An arginine on one of the target's helices marks this site, forming hydrogen bonds with the backbone of the binder's CDR3 loop beside a leucine-rich patch ringed by charged side chains. The target is a tetratricopeptide repeat-containing protein from Geodermatophilus obscurus, and the binder is a 125-residue nanobody. Every structure and binding outcome described here is computed rather than measured.

Target sequence: MLAAAALTLALVGLGEVEPARALGEDTLQRCRRVFGPDHTTTLWTATGLTLALVRLGQAELARALGQDTLQRCRRMLRPNHAIILYLTRAVSIGHLPGDDALGDRGSRPL

Starting nanobody: QVQLQESGGGLVQAGGSLRLSCAASGRTSSIYAMGWFRQAPGKEREFVATIILSDGSTYYTDSVKGRFTISRDNAKNTVYLQMNSLKPDDTAVYYCAARSKGGKFLNHALFYDYWGQGTQVTVSS

Numbering is sequential along each chain and follows no antibody scheme. Besides that arginine, Arg32, the target offers nonpolar Leu49, Leu61, Ala64 and Leu65, acidic Glu25, Glu60 and Asp68, and basic Arg72. Each round mutates the incumbent, the best design so far, within CDR3 unless stated otherwise.

## Round 1: Asp113Ala

Binder Asp113 rests against target Pro37 and forms a salt bridge with Arg72. With Asp113Ala, predicted binding weakens relative to the incumbent. No reliable pose emerges, but losing the carboxylate that pairs with Arg72 is a plausible cause.

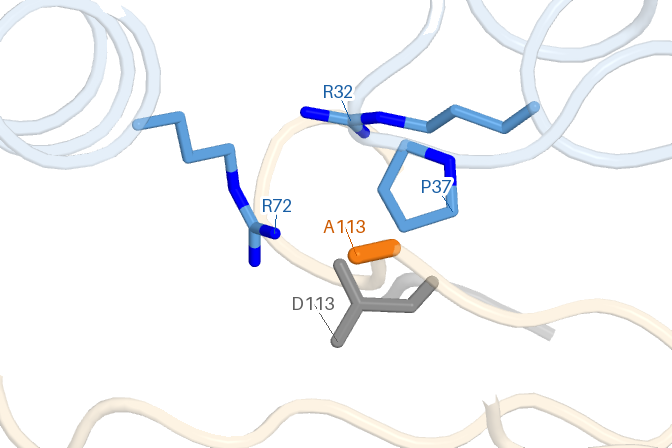
Asp113Ala, with the old side chain gray, the new one orange, and target Arg32, Pro37 and Arg72 blue. These views use one predicted model apiece and draw its polar contacts as dashes; the text follows the consensus of the predictions, so the two can differ.

## Round 2: His108Arg

Binder His108 lies against target Leu61. If His108Arg is introduced, the target is expected to find the nanobody a tighter partner. The arginine forms a salt bridge with target Glu25, and the pose shifts, bringing binder Trp115 onto target Gln29 and binder Asp113 near the like-charged target Asp68. A positive charge beside Glu25 probably contributes to the gain. The mutation is carried forward.

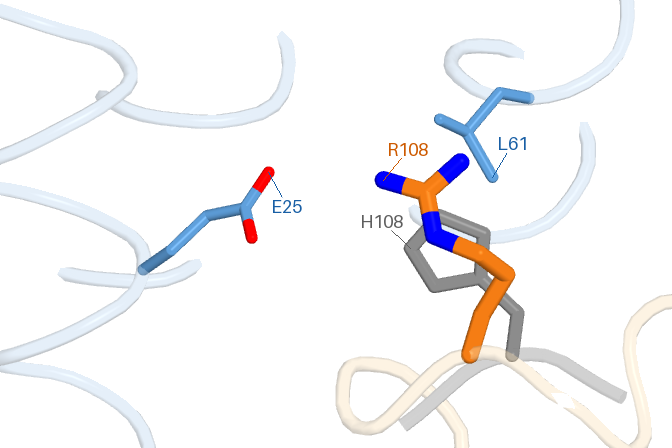
His108Arg with target Glu25 and Leu61.

## Round 3: Tyr114Leu

Binder Tyr114 sits against Pro37 in a target loop. Predicted binding after Tyr114Leu is weaker. The variant cannot be placed with confidence. Aromatic rings often stack well on proline, and leucine may be a poor substitute for that flat face.

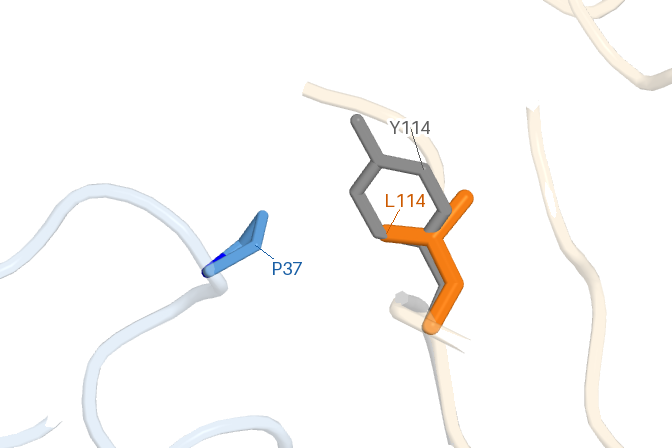
Tyr114Leu overlaid on the earlier pose, with target Pro37.

## Round 4: Lys101Leu and Arg108Met

Binder Lys101 pairs with target Asp68 and hydrogen-bonds to Gln71, while binder Arg108 pairs with target Glu25. In the predictions, the double variant seems to bind far less strongly than the incumbent. Its pose is uncertain. Both mutations remove a positive charge facing an acid, a likely cost that cannot be divided between them.

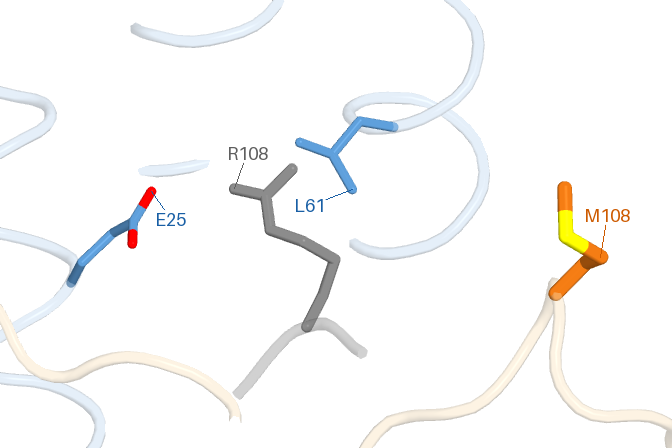
Arg108Met overlaid on the earlier pose, with target Glu25 and Leu61.

## Round 5: Leu110Val

Binder Leu110 touches target Glu25, Leu49 and Leu61, and its backbone hydrogen-bonds to Arg32. Leu110Val is predicted to make the nanobody a tighter binder. Valine exchanges the Leu61 contact for target Leu28 and keeps the rest, so its compact, branched shape may sit more comfortably here. This variant becomes the incumbent.

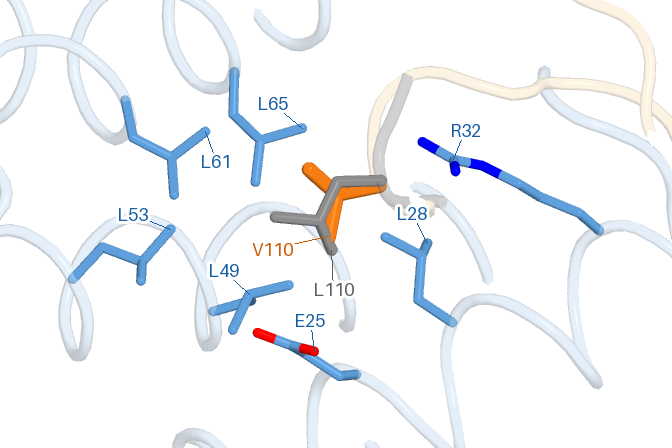
Leu110Val with target residues including Glu25, Leu28, Leu49 and Leu61.

## Round 6: Met34Val and Val110Met

Binder Met34, in CDR1, has no stable target contact, whereas Val110 touches target Glu25, Leu28 and Leu49. With both mutations, binding is expected to increase greatly.

Met110 gives up Leu28, reaches target Leu53 and Leu65, and keeps the other contacts, including the backbone bond to Arg32. Binder Glu44 also ceases to sit near the like-charged target Glu25. Flexible methionine plausibly fits farther into the leucine patch, but Val34, though it makes no stable contact, could contribute indirectly. Both mutations are carried forward.

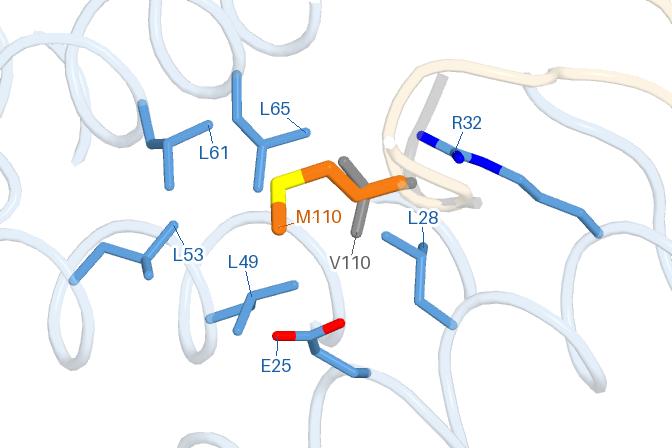
Val110Met with target residues including Leu28, Leu49, Leu53 and Leu65.

## Round 7: Lys104Met

Binder Lys104 forms a salt bridge with target Glu60. For Lys104Met, the prediction is weakened binding. Methionine only grazes Glu60 and the target's own Leu110, suggesting that a neutral chain of similar length cannot replace the charge pair.

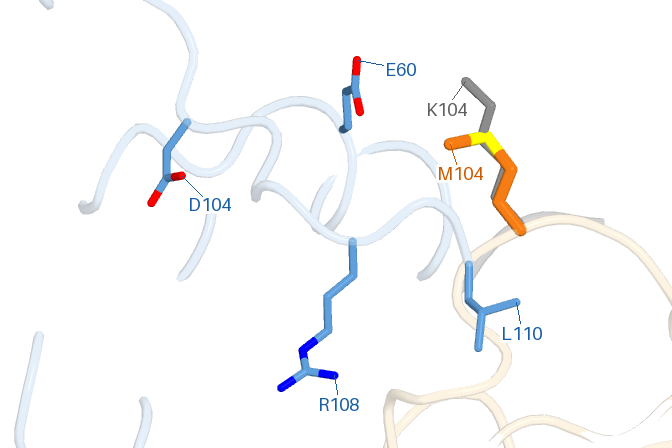
Lys104Met with the target's Glu60, Asp104, Arg108 and Leu110.

## Round 8: Gly102Gln

Binder Gly102 makes no lasting contact with the target. If Gly102Gln is introduced, the nanobody is expected to be an essentially unchanged partner. Glutamine also finds nothing to hold, which may explain the tie, and the incumbent keeps glycine.

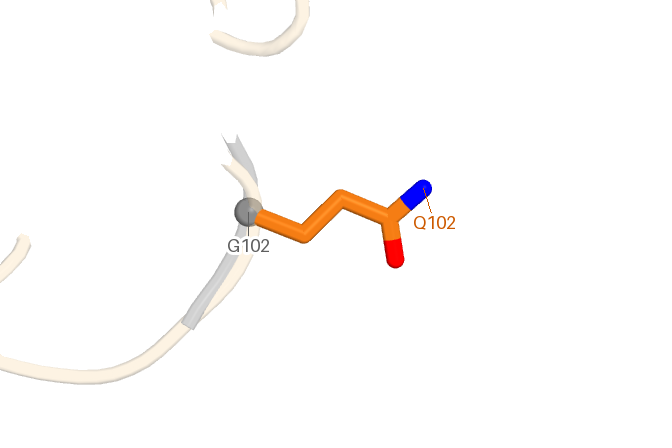
Gly102Gln, with no target residue near enough to be drawn.

## Round 9: Arg108Gln

In the incumbent, Arg108 pairs with target Glu25 and also leans on Leu61. Computed binding after Arg108Gln is weaker. Glutamine retains Leu61 but loses the salt bridge, and binder Met110 no longer touches Glu25. The missing positive charge is a likely cause.

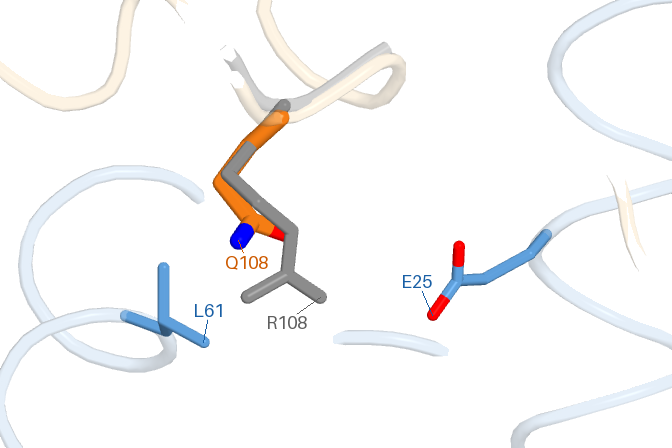
Arg108Gln with target Glu25 and Leu61.

## Round 10: Asp113Val

Binder Asp113 touches target Pro37 and pairs with Arg72, while lying close to Asp68. The modelled Asp113Val variant appears to bind far less strongly than the incumbent. Valine merely brushes these residues and Arg32, although binder Tyr95 gains contact with target Arg33. As with alanine, the lost salt bridge probably matters, here outweighing any relief of repulsion from Asp68.

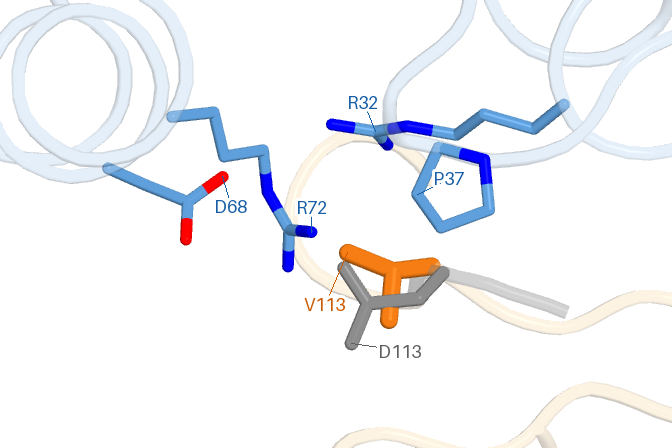
Asp113Val with target Arg32, Pro37, Asp68 and Arg72.

## Round 11: Gly102Leu and Tyr114Trp

Binder Gly102 has no stable partner, and Tyr114 rests on target Pro37. Together, the mutations are predicted to make a looser binder. Tryptophan still meets Pro37 and Leu102 engages nothing, so the contacts do not explain the decline or show which mutation causes it.

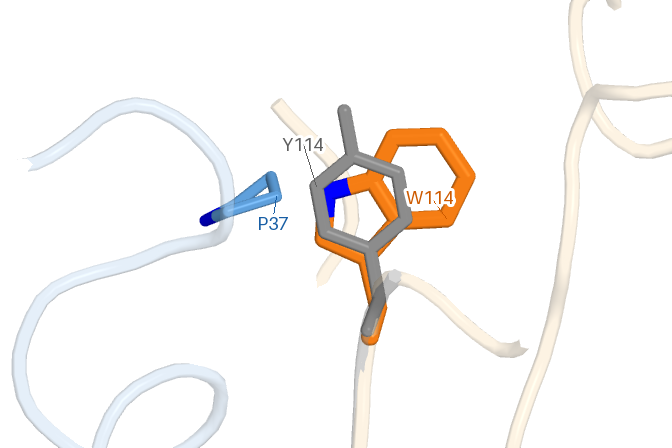
Tyr114Trp with target Pro37.

## Round 12: Phe105Ala and Phe111Val

Both binder phenylalanines cover target Leu61 and Ala64, with Phe105 also reaching Glu60 and Phe111 reaching Leu65. Once both are replaced, binding is expected to decrease sharply.

Ala105 only skims Leu61, and Val111 scarcely reaches Leu61 or Arg32. Among other changes, binder Glu44 loses its salt bridge to target Arg21, which now lies near the like-charged binder Arg108. Uncovering the nonpolar patch probably drives the loss, though neither mutation is isolated.

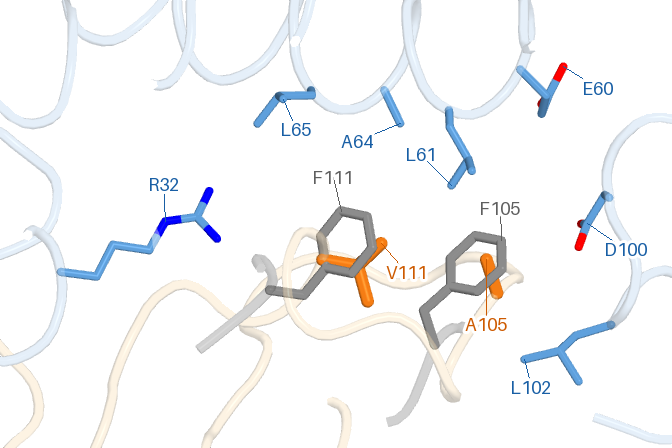
Phe105Ala and Phe111Val with target residues including Glu60, Leu61, Ala64 and Leu65.

## Round 13: Lys101Glu and Phe105Ala

Binder Lys101 engages target Asp68 and Gln71, and binder Phe105 covers target Glu60, Leu61 and Ala64. For this pair, the prediction is greatly weakened binding. There is no dependable pose to inspect. Glutamate may repel Asp68 while alanine removes the ring's packing, and either could dominate.

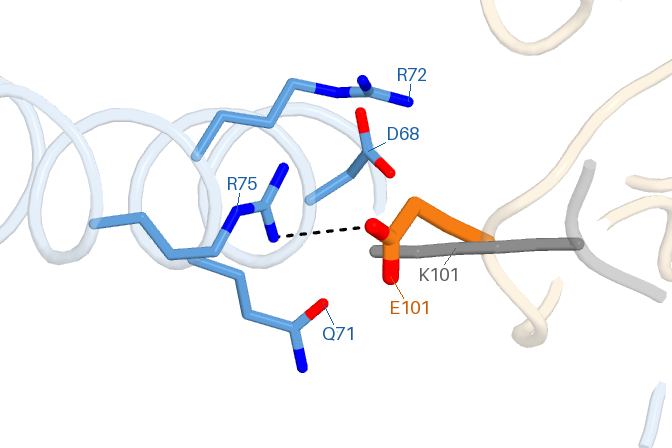
Lys101Glu with target Asp68, Gln71, Arg72 and Arg75.

## Round 14: Tyr114Ser

Binder Tyr114 has target Pro37 as its partner. If Tyr114Ser is introduced, the target is expected to find the nanobody a far looser partner. Serine holds no stable contact, and the pose shifts. Taken with the leucine result, this suggests that the ring helps seat the loop against Pro37.

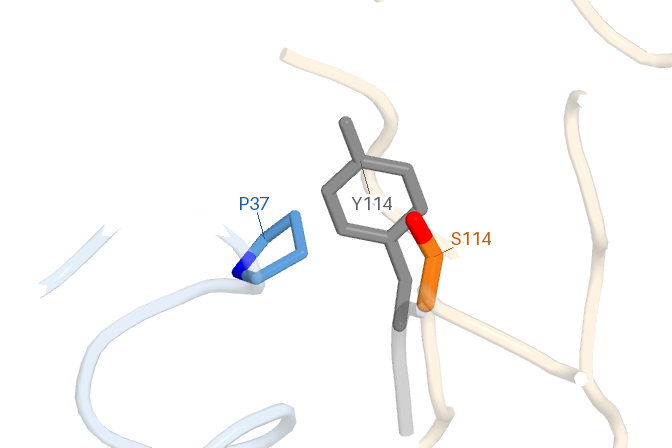
Tyr114Ser with target Pro37.

## Round 15: Arg108Lys

Binder Arg108 bridges to target Glu25 and touches Leu61. Predicted binding after Arg108Lys is about the same. Like glutamine, lysine keeps Leu61, while both the salt bridge and binder Met110's contact with Glu25 disappear. Since lysine fares better than glutamine, a nearby positive charge may matter more than a specific bridge. The incumbent keeps arginine.

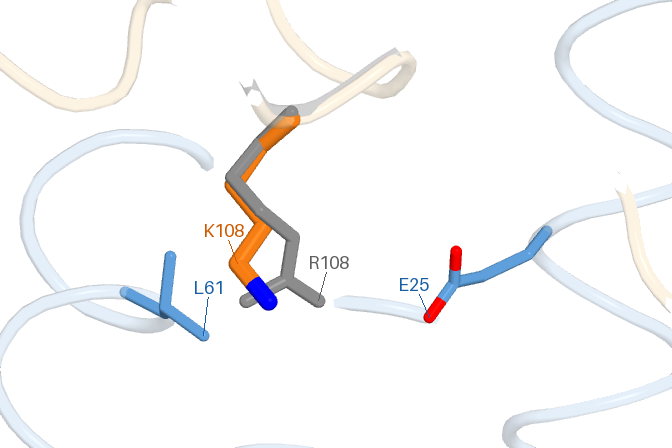
Arg108Lys with target Glu25 and Leu61.

## Round 16: Tyr112Lys

Binder Tyr112 hydrogen-bonds to target Arg32 through its backbone. The computed Tyr112Lys variant seems to bind far less strongly than the incumbent. Its placement is unreliable, and a backbone contact alone does not explain the loss. The ring may support the loop's shape, or lysine may be repelled by nearby target arginines.

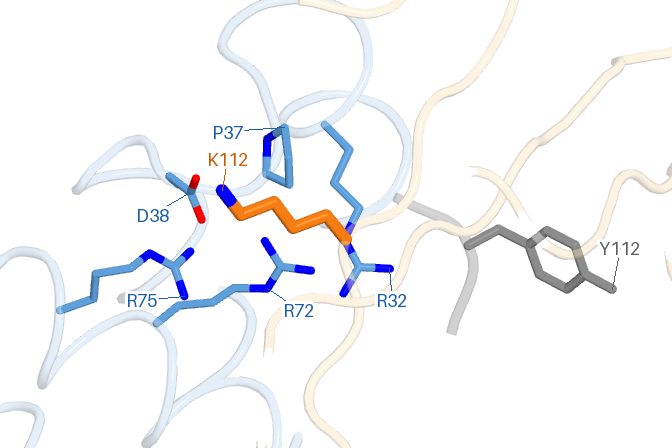
Tyr112Lys overlaid on the earlier pose, with target Arg32, Pro37, Asp38, Arg72 and Arg75.

## Round 17: Phe105Leu and Asp113Asn

Binder Phe105 covers target Glu60, Leu61 and Ala64, while binder Asp113 touches target Pro37 and pairs with Arg72. These mutations are predicted to make a much looser binder.

Leu105 retains only Leu61. Asn113 keeps Pro37 and hydrogen-bonds to target Asp68, but loses the Arg72 bridge. Salt bridges from binder Glu44 and Lys104 to target Arg21 and Glu60 also vanish. Reduced packing, lost charge pairing or both could be responsible.

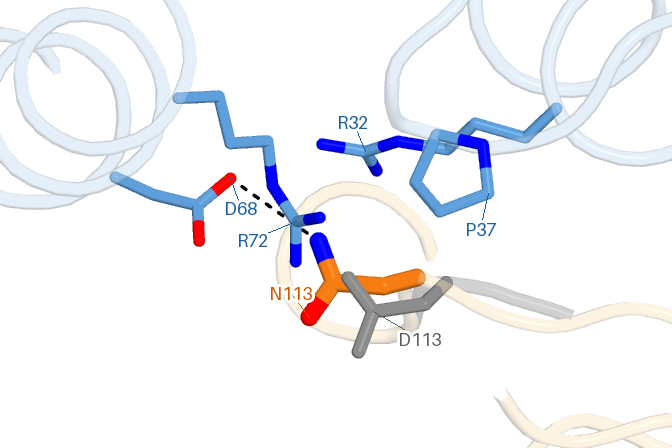
Asp113Asn with target Arg32, Pro37, Asp68 and Arg72.

## Round 18: Phe105Leu

Binder Phe105, which spans target Glu60, Leu61 and Ala64, is now mutated alone. Binding is expected to stay roughly level with the incumbent. Leucine again touches only Leu61, which apparently suffices. This points to Asp113Asn as the main cost in the previous round, although the two mutations could interact. Phenylalanine is retained.

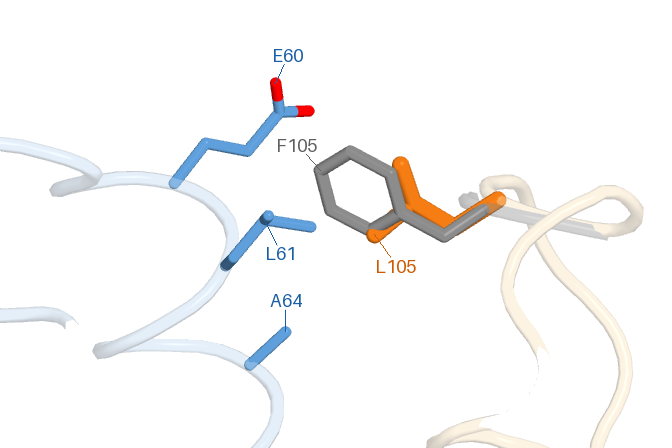
Phe105Leu with target Glu60, Leu61 and Ala64.

## The final design and the target's preferences

The best design is that of round 6. It differs from the start by Met34Val, His108Arg and Leu110Met, and its predicted binding is far stronger, with a confidently modelled interface.

Final nanobody: QVQLQESGGGLVQAGGSLRLSCAASGRTSSIYAVGWFRQAPGKEREFVATIILSDGSTYYTDSVKGRFTISRDNAKNTVYLQMNSLKPDDTAVYYCAARSKGGKFLNRAMFYDYWGQGTQVTVSS

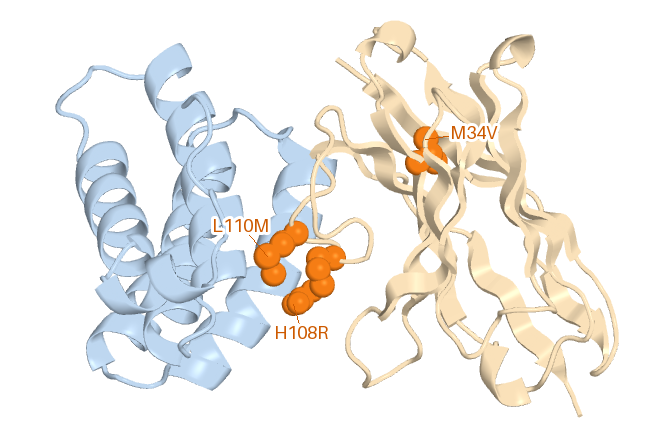
The final complex, with the target pale blue, the binder pale orange and the side chains that differ from the start as orange spheres.

The predictions favor a CDR3 that covers the target's leucine patch with nonpolar side chains. At binder position 110, valine improves on leucine, and methionine does best, though it is tested only alongside Val34. Position 105 accepts phenylalanine or leucine, and Phe111 is best retained, since shrinking both positions together is very costly.

Around that patch, they favor complementary charges: arginine or lysine at binder position 108 near target Glu25, binder Lys104 opposite target Glu60, and binder Asp113 opposite target Arg72. Binder Lys101 opposite target Asp68 probably belongs here too, although it is never changed alone. Tyrosine is preferred at binder positions 112 and 114, beside target Arg32 and Pro37. The changes to avoid are neutralizing these charges, putting lysine at 112 and replacing the ring at 114 with a smaller side chain, while enlarging Gly102 shows no predicted benefit.